Biochemist: What surface does this nanobody cover on the Flavobacterium broad specificity phosphatase PhoE?

Target: MMKKFCLIAILTIMQQLSAQNKETTVFLIRHAEKADNSSNPELSQAGIERALNWAKYFEKTPIDVFYTTMYRRTQQTCSAIATTKQKDIIFYKPEAMDLKKIISENEGKTIVIVGHSNTIPNYINKLLGEQKYSDIPESDFENLYVIKANNTKITSELIFPLN

Starting nanobody: QVQLVESGGGLVQAGGSLRLSCAASGATVDGYTITWFRQAPGKEREFVAAVSGFIGRTTYLPSVKGRFTISRDNAKNTVYLQMSSLKPEDTAVYYCGGKGLFREPGGEILRYWGQGTQVTVSS

Here is the predicted structure of the unmutated complex.
Amino acid sequence: MMKKFCLIAILTIMQQLSAQNKETTVFLIRHAEKADNSSNPELSQAGIERALNWAKYFEKTPIDVFYTTMYRRTQQTCSAIATTKQKDIIFYKPEAMDLKKIISENEGKTIVIVGHSNTIPNYINKLLGEQKYSDIPESDFENLYVIKANNTKITSELIFPLN
Amino acid sequence: QVQLVESGGGLVQAGGSLRLSCAASGATVDGYTITWFRQAPGKEREFVAAVSGFIGRTTYLPSVKGRFTISRDNAKNTVYLQMSSLKPEDTAVYYCGGKGLFREPGGEILRYWGQGTQVTVSS
């Protein structure tokens, strides 16, 4: 009786510790190329090709949840990736976005966030508590920001996997 | 608010063809997975074909692949099911369903159904 009780208590503690220490991964990208400079443009032909290349890049990566703004260009970029994953896409408002909260609500999961050239770097800088990244130049659509976070550590990396 | 209306069903002889239409209003079809299902009397509803998302990726029930083609016309906000080489076993009511790709935080994915259109294949 005493051995079984101690084993149950140990397994319970280990399960709680494992859940608290799980790593959350966040991939952040800007929407692909837009067709024009109107207020809510769709993707251009080049943007469609880039969105398909993002979908190919993520093809073998398990992704648990997607976030996008309500603009056509961000929705189209995000849905190109998400459709093959059969996962929901959650809207967020750029002005109310809280990356720390998104991470805390998705502990141990892999997240993709699609946003804008002047917001994605700022969300990451706020999370890190430092000015690591400047705004994405308007001609750049290739940046992939990778955040890895657990209870004790947050790291950030910028890569260019479609090149 | 979002409505799906099927049309194009009817009576056709085996080996014949029909094109079903699923006209959407209240939302654009490229923000949805649009699915054709069918249900014969006394049988479970069966998946037939789907077209999904902005890119328009398609999937098919194996038994209809090569005979049925799902397509989408975004300008008309309509999804089609072209049925060819029809067999008596294709006799069913065909339904168009929609599943949204996007949701609000804390919300649920919205789902919609049409009323159905009868397809009868005589031998």

Structural biologist: Its CDR1 and CDR2 loops lie across a helical face, while CDR3 pairs with a neighbouring strand. All structures and binding effects here are inferred by computation, not measured. Numbering runs sequentially along each chain, without an antibody scheme.

Biochemist: The first trial edits the binder's serine 52 to glycine and isoleucine 109 to arginine. What happens?

Structural biologist: Ser52 grazes target Thr83, and Ile109 rests against target Asp88. The pair ranks far lower than the start. Arg109 forms a salt bridge with Asp88, but the binder shifts, losing its Asp30 bridge to target Arg72 and contacts with target Leu52 and Thr84.

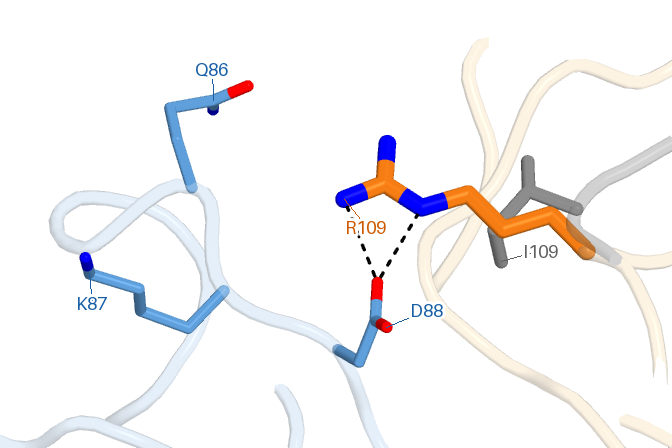
Isoleucine 109 to arginine, with the old side chain gray, the new one orange, and target Gln86, Lys87 and Asp88 blue. The close-ups each come from a single predicted structure, whose polar contacts are dashed; the text follows the consensus of the predictions, so the two can differ.

Biochemist: And isoleucine 109 to arginine alone?

Structural biologist: Changing just that neighbour of target Asp88 also underperforms badly in silico. The new salt bridge, a shift and the same losses appear, suggesting that here the charge pair costs better contacts elsewhere.

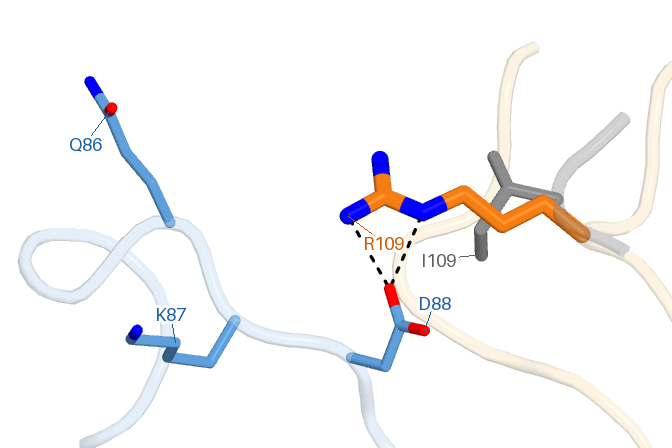
Isoleucine 109 to arginine beside target Gln86, Lys87 and Asp88.

Biochemist: What about phenylalanine 54 to serine, isoleucine 55 to tyrosine, phenylalanine 102 to tyrosine and arginine 103 to tryptophan?

Structural biologist: Phe54 touches target Ile48 and Gln76; Ile55, target Leu52 and Ala80; Phe102, target Thr68, Gln75, Ile89 and Phe91. Arg103 bridges to target Asp88 and makes backbone hydrogen bonds with the strand. The set is expected to hurt greatly. No reliable pose emerges, so blame cannot be divided.

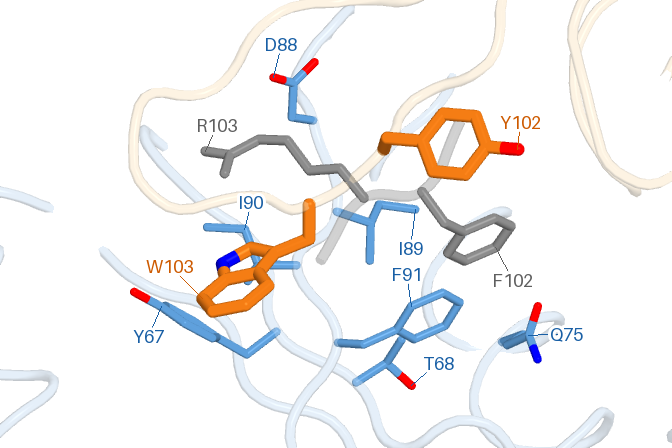
Arginine 103 to tryptophan and phenylalanine 102 to tyrosine, overlaid on the earlier pose near target Thr68, Asp88 and Phe91.

Biochemist: Aspartate 30 to asparagine, arginine 57 to glutamate, phenylalanine 102 to serine and proline 105 to threonine?

Structural biologist: The originals meet the target at Arg72, Thr84, the Phe91 patch and Ile90, respectively. This variant ranks far below the start and cannot be placed confidently, perhaps because a salt bridge and nonpolar packing go together.

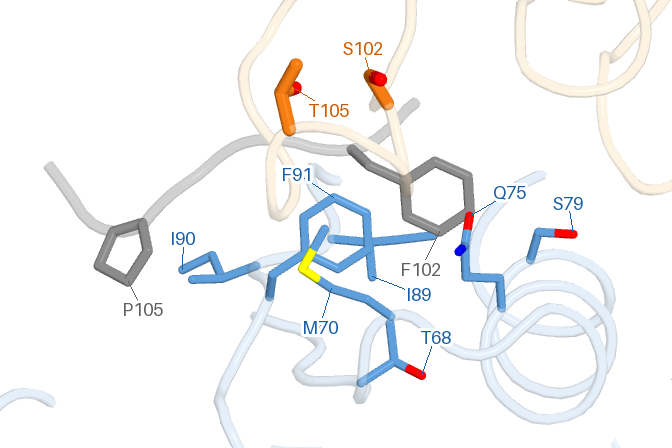
Phenylalanine 102 to serine and proline 105 to threonine, overlaid on the earlier pose near target Ile89, Ile90 and Phe91.

Biochemist: How do phenylalanine 54 to methionine and arginine 57 to leucine fare?

Structural biologist: Phe54 lies against target Ile48 and Gln76, and Arg57 against target Thr84. The pair outperforms the start in silico and becomes the best design so far. Met54 contacts target Arg72, Gln75, Gln76 and Ser79, with a backbone hydrogen bond to Ser79, while Leu57 brushes target Thr83 and Thr84. Flexible methionine may follow the helix better, though neither edit is isolated.

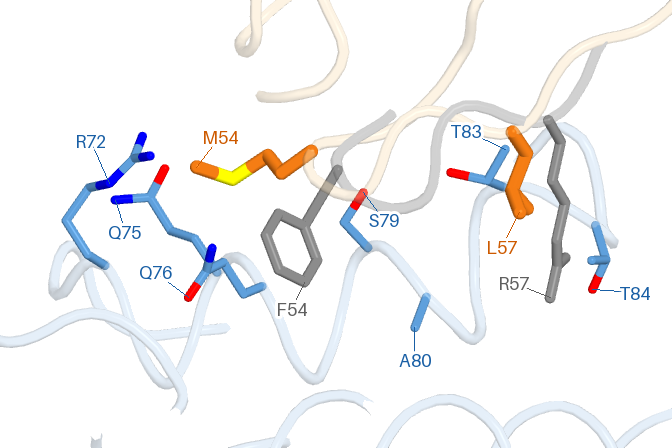
Phenylalanine 54 to methionine and arginine 57 to leucine along target Gln76, Ser79 and Thr83.

Biochemist: Then leucine 57 to isoleucine with lysine 99 to leucine?

Structural biologist: Leu57 has only those light contacts, and Lys99 skims target Asp88. The result ranks far lower than the best design so far. Ile57 settles against target Thr83 and Leu99 has no lasting partner, which hardly explains the drop.

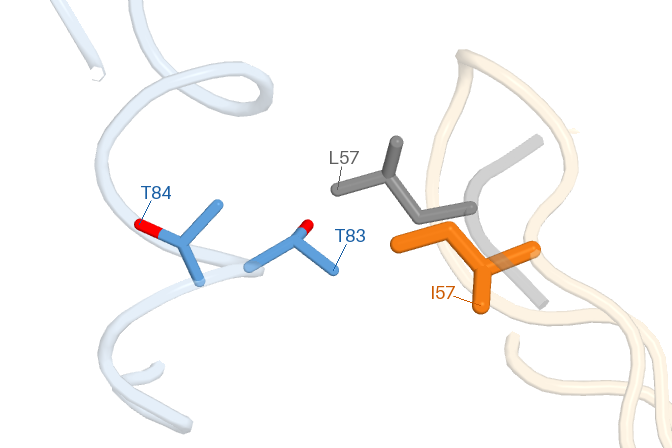
Leucine 57 to isoleucine beside target Thr83 and Thr84.

Biochemist: Glycine 100 to glutamine?

Structural biologist: Gly100 makes no consistent target contact. The edit is expected to help and is carried forward. Gln100 has no steady partner either, but binder Ile55, Leu57 and Phe102 gain target Gln76, Leu52 and Ser79, respectively. Binder Leu101 loses its backbone bond to target Ile89, and binder Ile109 loosens from target Asp88. Replacing flexible glycine may reshape the loop.

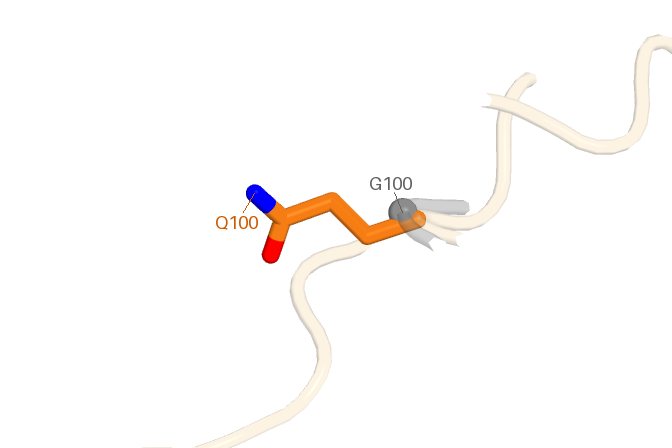
Glycine 100 to glutamine, with no target residue close enough to draw.

Biochemist: What does lysine 99 to leucine do alone?

Structural biologist: Lys99 now has no stable target contact, yet the edit underperforms heavily in silico. Leu99 presses against target Gln86, Lys87 and Asp88, while the binder loses its bonds to target Arg72 and Ser79. Leucine probably suits that polar patch poorly and disturbs the fit on the helices.

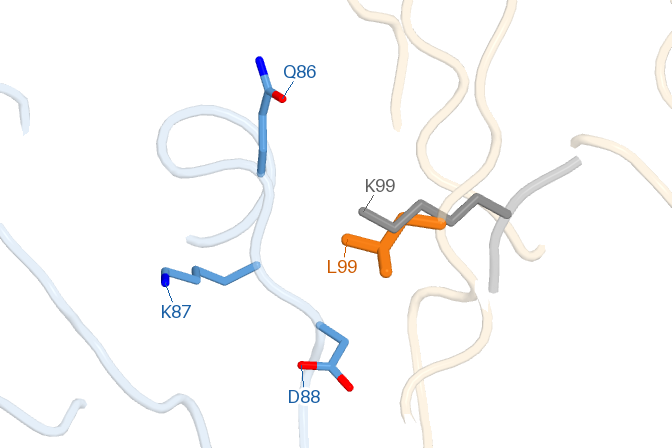
Lysine 99 to leucine beside target Gln86, Lys87 and Asp88.

Biochemist: Glutamate 104 to asparagine?

Structural biologist: Glu104 grazes target Met70, Ile90 and Phe91. The ranking is about level, and the edit is not kept. Asn104 still skims the latter two, so the charge seems dispensable.

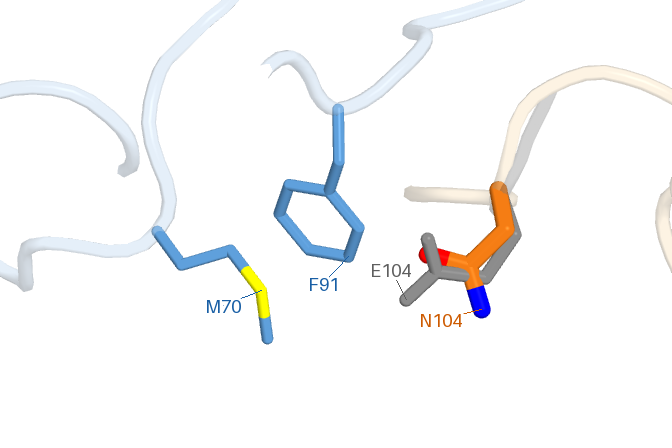
Glutamate 104 to asparagine near target Met70 and Phe91.

Biochemist: How about serine 52 to threonine, lysine 99 to arginine, glycine 107 to serine and isoleucine 109 to proline?

Structural biologist: Ser52 brushes target Thr83 and Ile109 target Asp88; the others lack steady partners. Together the edits are expected to hurt considerably. Thr52 and Pro109 tighten those contacts, but the packing gained with binder Gln100 disappears, possibly because CDR3 rearranges.

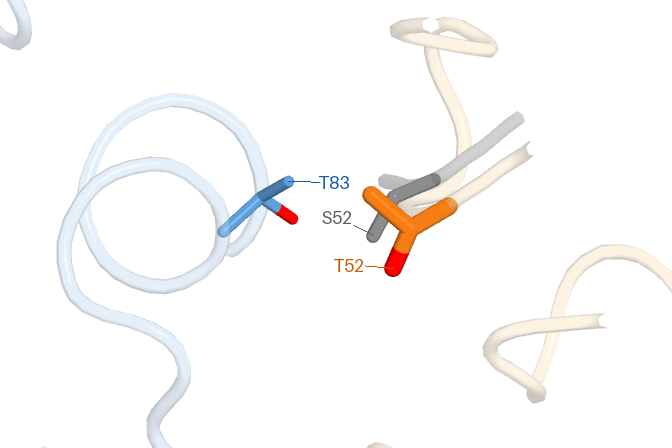
Serine 52 to threonine beside target Thr83.

Biochemist: Leucine 57 to proline and arginine 103 to glycine?

Structural biologist: Leu57 sits against target Leu52 and Thr83, and Arg103 holds the target strand and Asp88. This pair ranks much lower, with no dependable pose. Proline may distort CDR2, while glycine removes a salt bridge and may loosen the strand pairing.

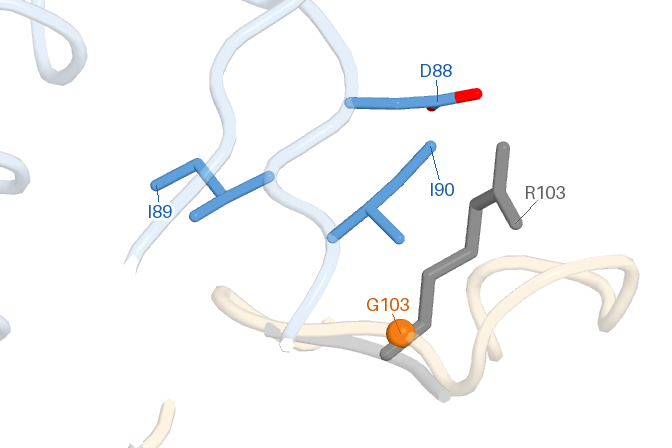
Arginine 103 to glycine beside target Asp88, Ile89 and Ile90.

Biochemist: And glutamate 104 to tryptophan?

Structural biologist: Glu104 only skims the target around Phe91. Little change is expected, and glutamate stays. Trp104 lies against target Met70, Phe91 and Lys93, so extra contact at this edge apparently adds little.

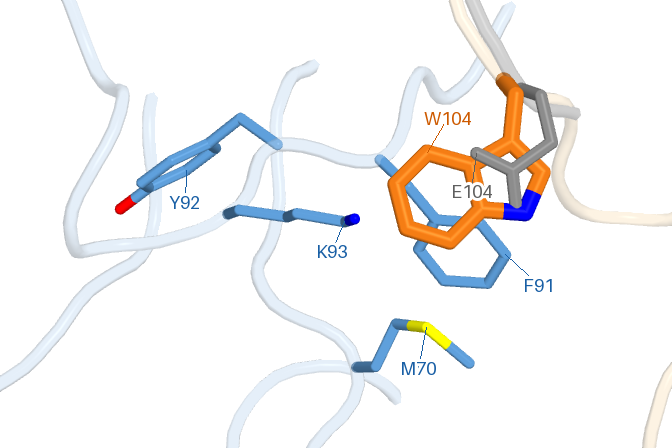
Glutamate 104 to tryptophan near target Met70, Phe91 and Lys93.

Biochemist: Serine 52 to threonine, glycine 53 to asparagine, isoleucine 55 to threonine and leucine 101 to proline?

Structural biologist: Ile55 nestles among target Ile48, Leu52, Gln76 and Ala80; the others lightly touch target Ser79, Thr83 or Ile89. In silico, the variant underperforms by a wide margin, and its pose is uncertain. Polar threonine in a greasy patch, or proline beside the paired strand, could be responsible.

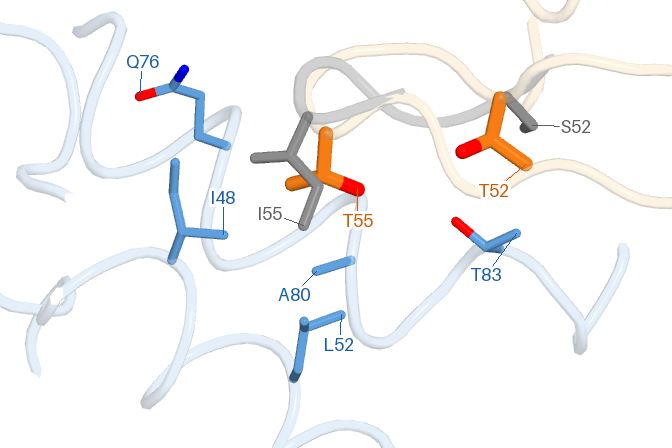
Isoleucine 55 to threonine and serine 52 to threonine, overlaid on the earlier pose near target Leu52, Ala80 and Thr83.

Biochemist: What of tyrosine 32 to phenylalanine, serine 52 to glycine, leucine 57 to isoleucine and isoleucine 109 to arginine?

Structural biologist: Tyr32 lacks a steady partner, Ser52 grazes target Thr83, Leu57 contacts target Leu52 and Thr83, and Ile109 skims target Asp88. The combination ranks higher and becomes the best design so far. Ile57 adds target Ala80, and Arg109 bridges to Asp88 without the earlier losses. Three of these edits appear in lower-ranked variants, so their context probably matters; none earns individual credit.

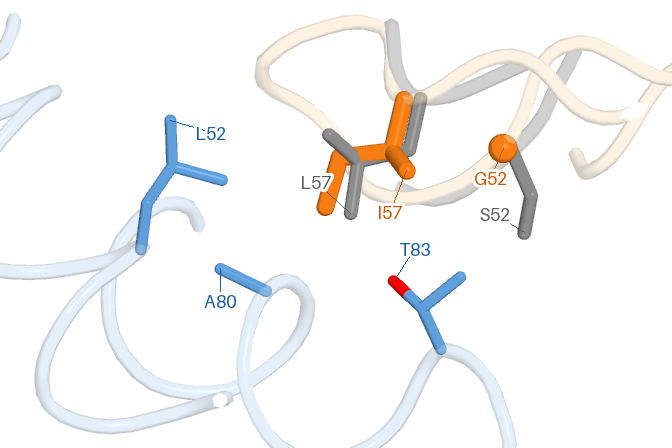
Leucine 57 to isoleucine and serine 52 to glycine near target Leu52, Ala80 and Thr83.

Biochemist: Aspartate 30 to glycine, glycine 53 to tryptophan, arginine 103 to lysine and glutamate 104 to glutamine?

Structural biologist: Asp30 bridges to target Arg72, though near like-charged target Glu42. Arg103 holds the strand and target Asp88, while Gly53 and Glu104 make glancing contacts. The set is expected to hurt severely and yields no trustworthy pose. Disrupted charge pairs or crowding by tryptophan are plausible causes.

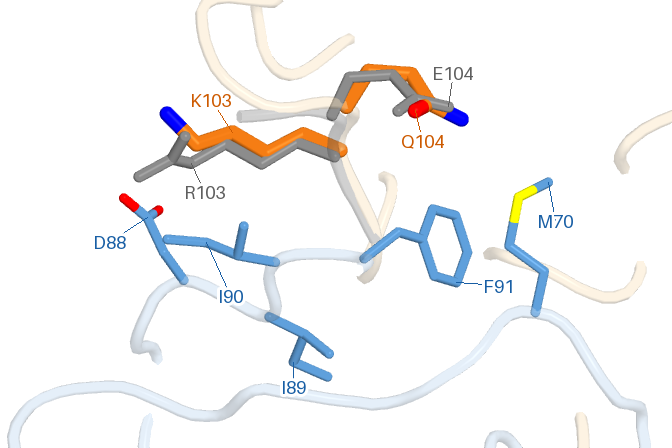
Arginine 103 to lysine and glutamate 104 to glutamine near target Met70, Asp88 and Phe91.

Biochemist: And phenylalanine 102 to serine alone?

Structural biologist: Phe102 fits among target Thr68, Gln75, Ser79, Ile89 and Phe91. Serine ranks far lower, and the binder cannot be placed reliably. A small polar side chain presumably leaves that partly hydrophobic site unfilled.

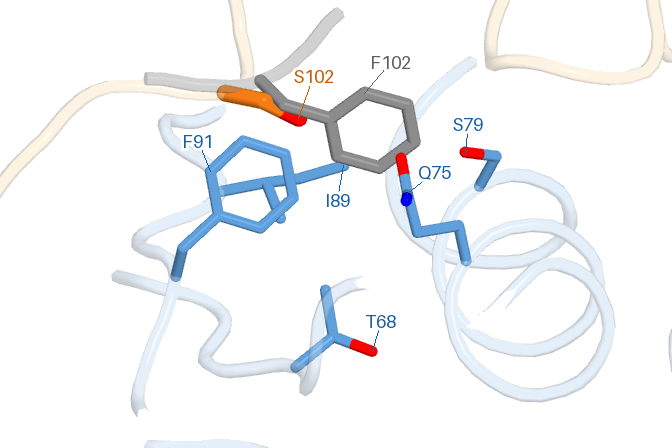
Phenylalanine 102 to serine among target Thr68, Gln75, Ser79, Ile89 and Phe91.

Biochemist: Which design is best overall?

Structural biologist: The one carrying Phe32, Gly52, Met54, Ile57, Gln100 and Arg109. It ranks far higher than the start, with a confidently predicted interface.

Final nanobody: QVQLVESGGGLVQAGGSLRLSCAASGATVDGFTITWFRQAPGKEREFVAAVGGMIGITTYLPSVKGRFTISRDNAKNTVYLQMSSLKPEDTAVYYCGGKQLFREPGGERLRYWGQGTQVTVSS

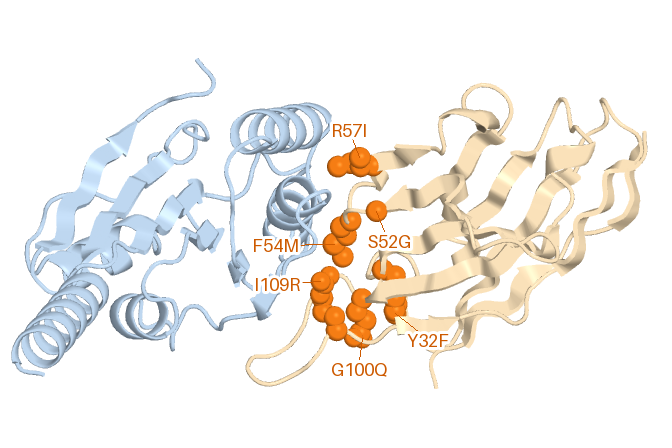
The final complex, with the target pale blue, the binder pale orange and side chains that differ from the start as orange spheres.

Biochemist: So what does this target want from a binder?

Structural biologist: Along the strand, the predictions favor an aromatic anchor at binder Phe102, backbone pairing from binder Arg103 to target Ile89 and Phe91, and binder Pro105 against target Ile90. On the helices, they favor flexible methionine at binder position 54 and branched hydrophobic side chains at 55 and 57. Charges complete the fit: binder Asp30 meets target Arg72, and binder Arg103 meets target Asp88, joined by Arg109 only where the helical contacts survive.

The predictions argue against shrinking binder Phe102, putting leucine at binder position 99, or gaining a local contact at the expense of the wider interface.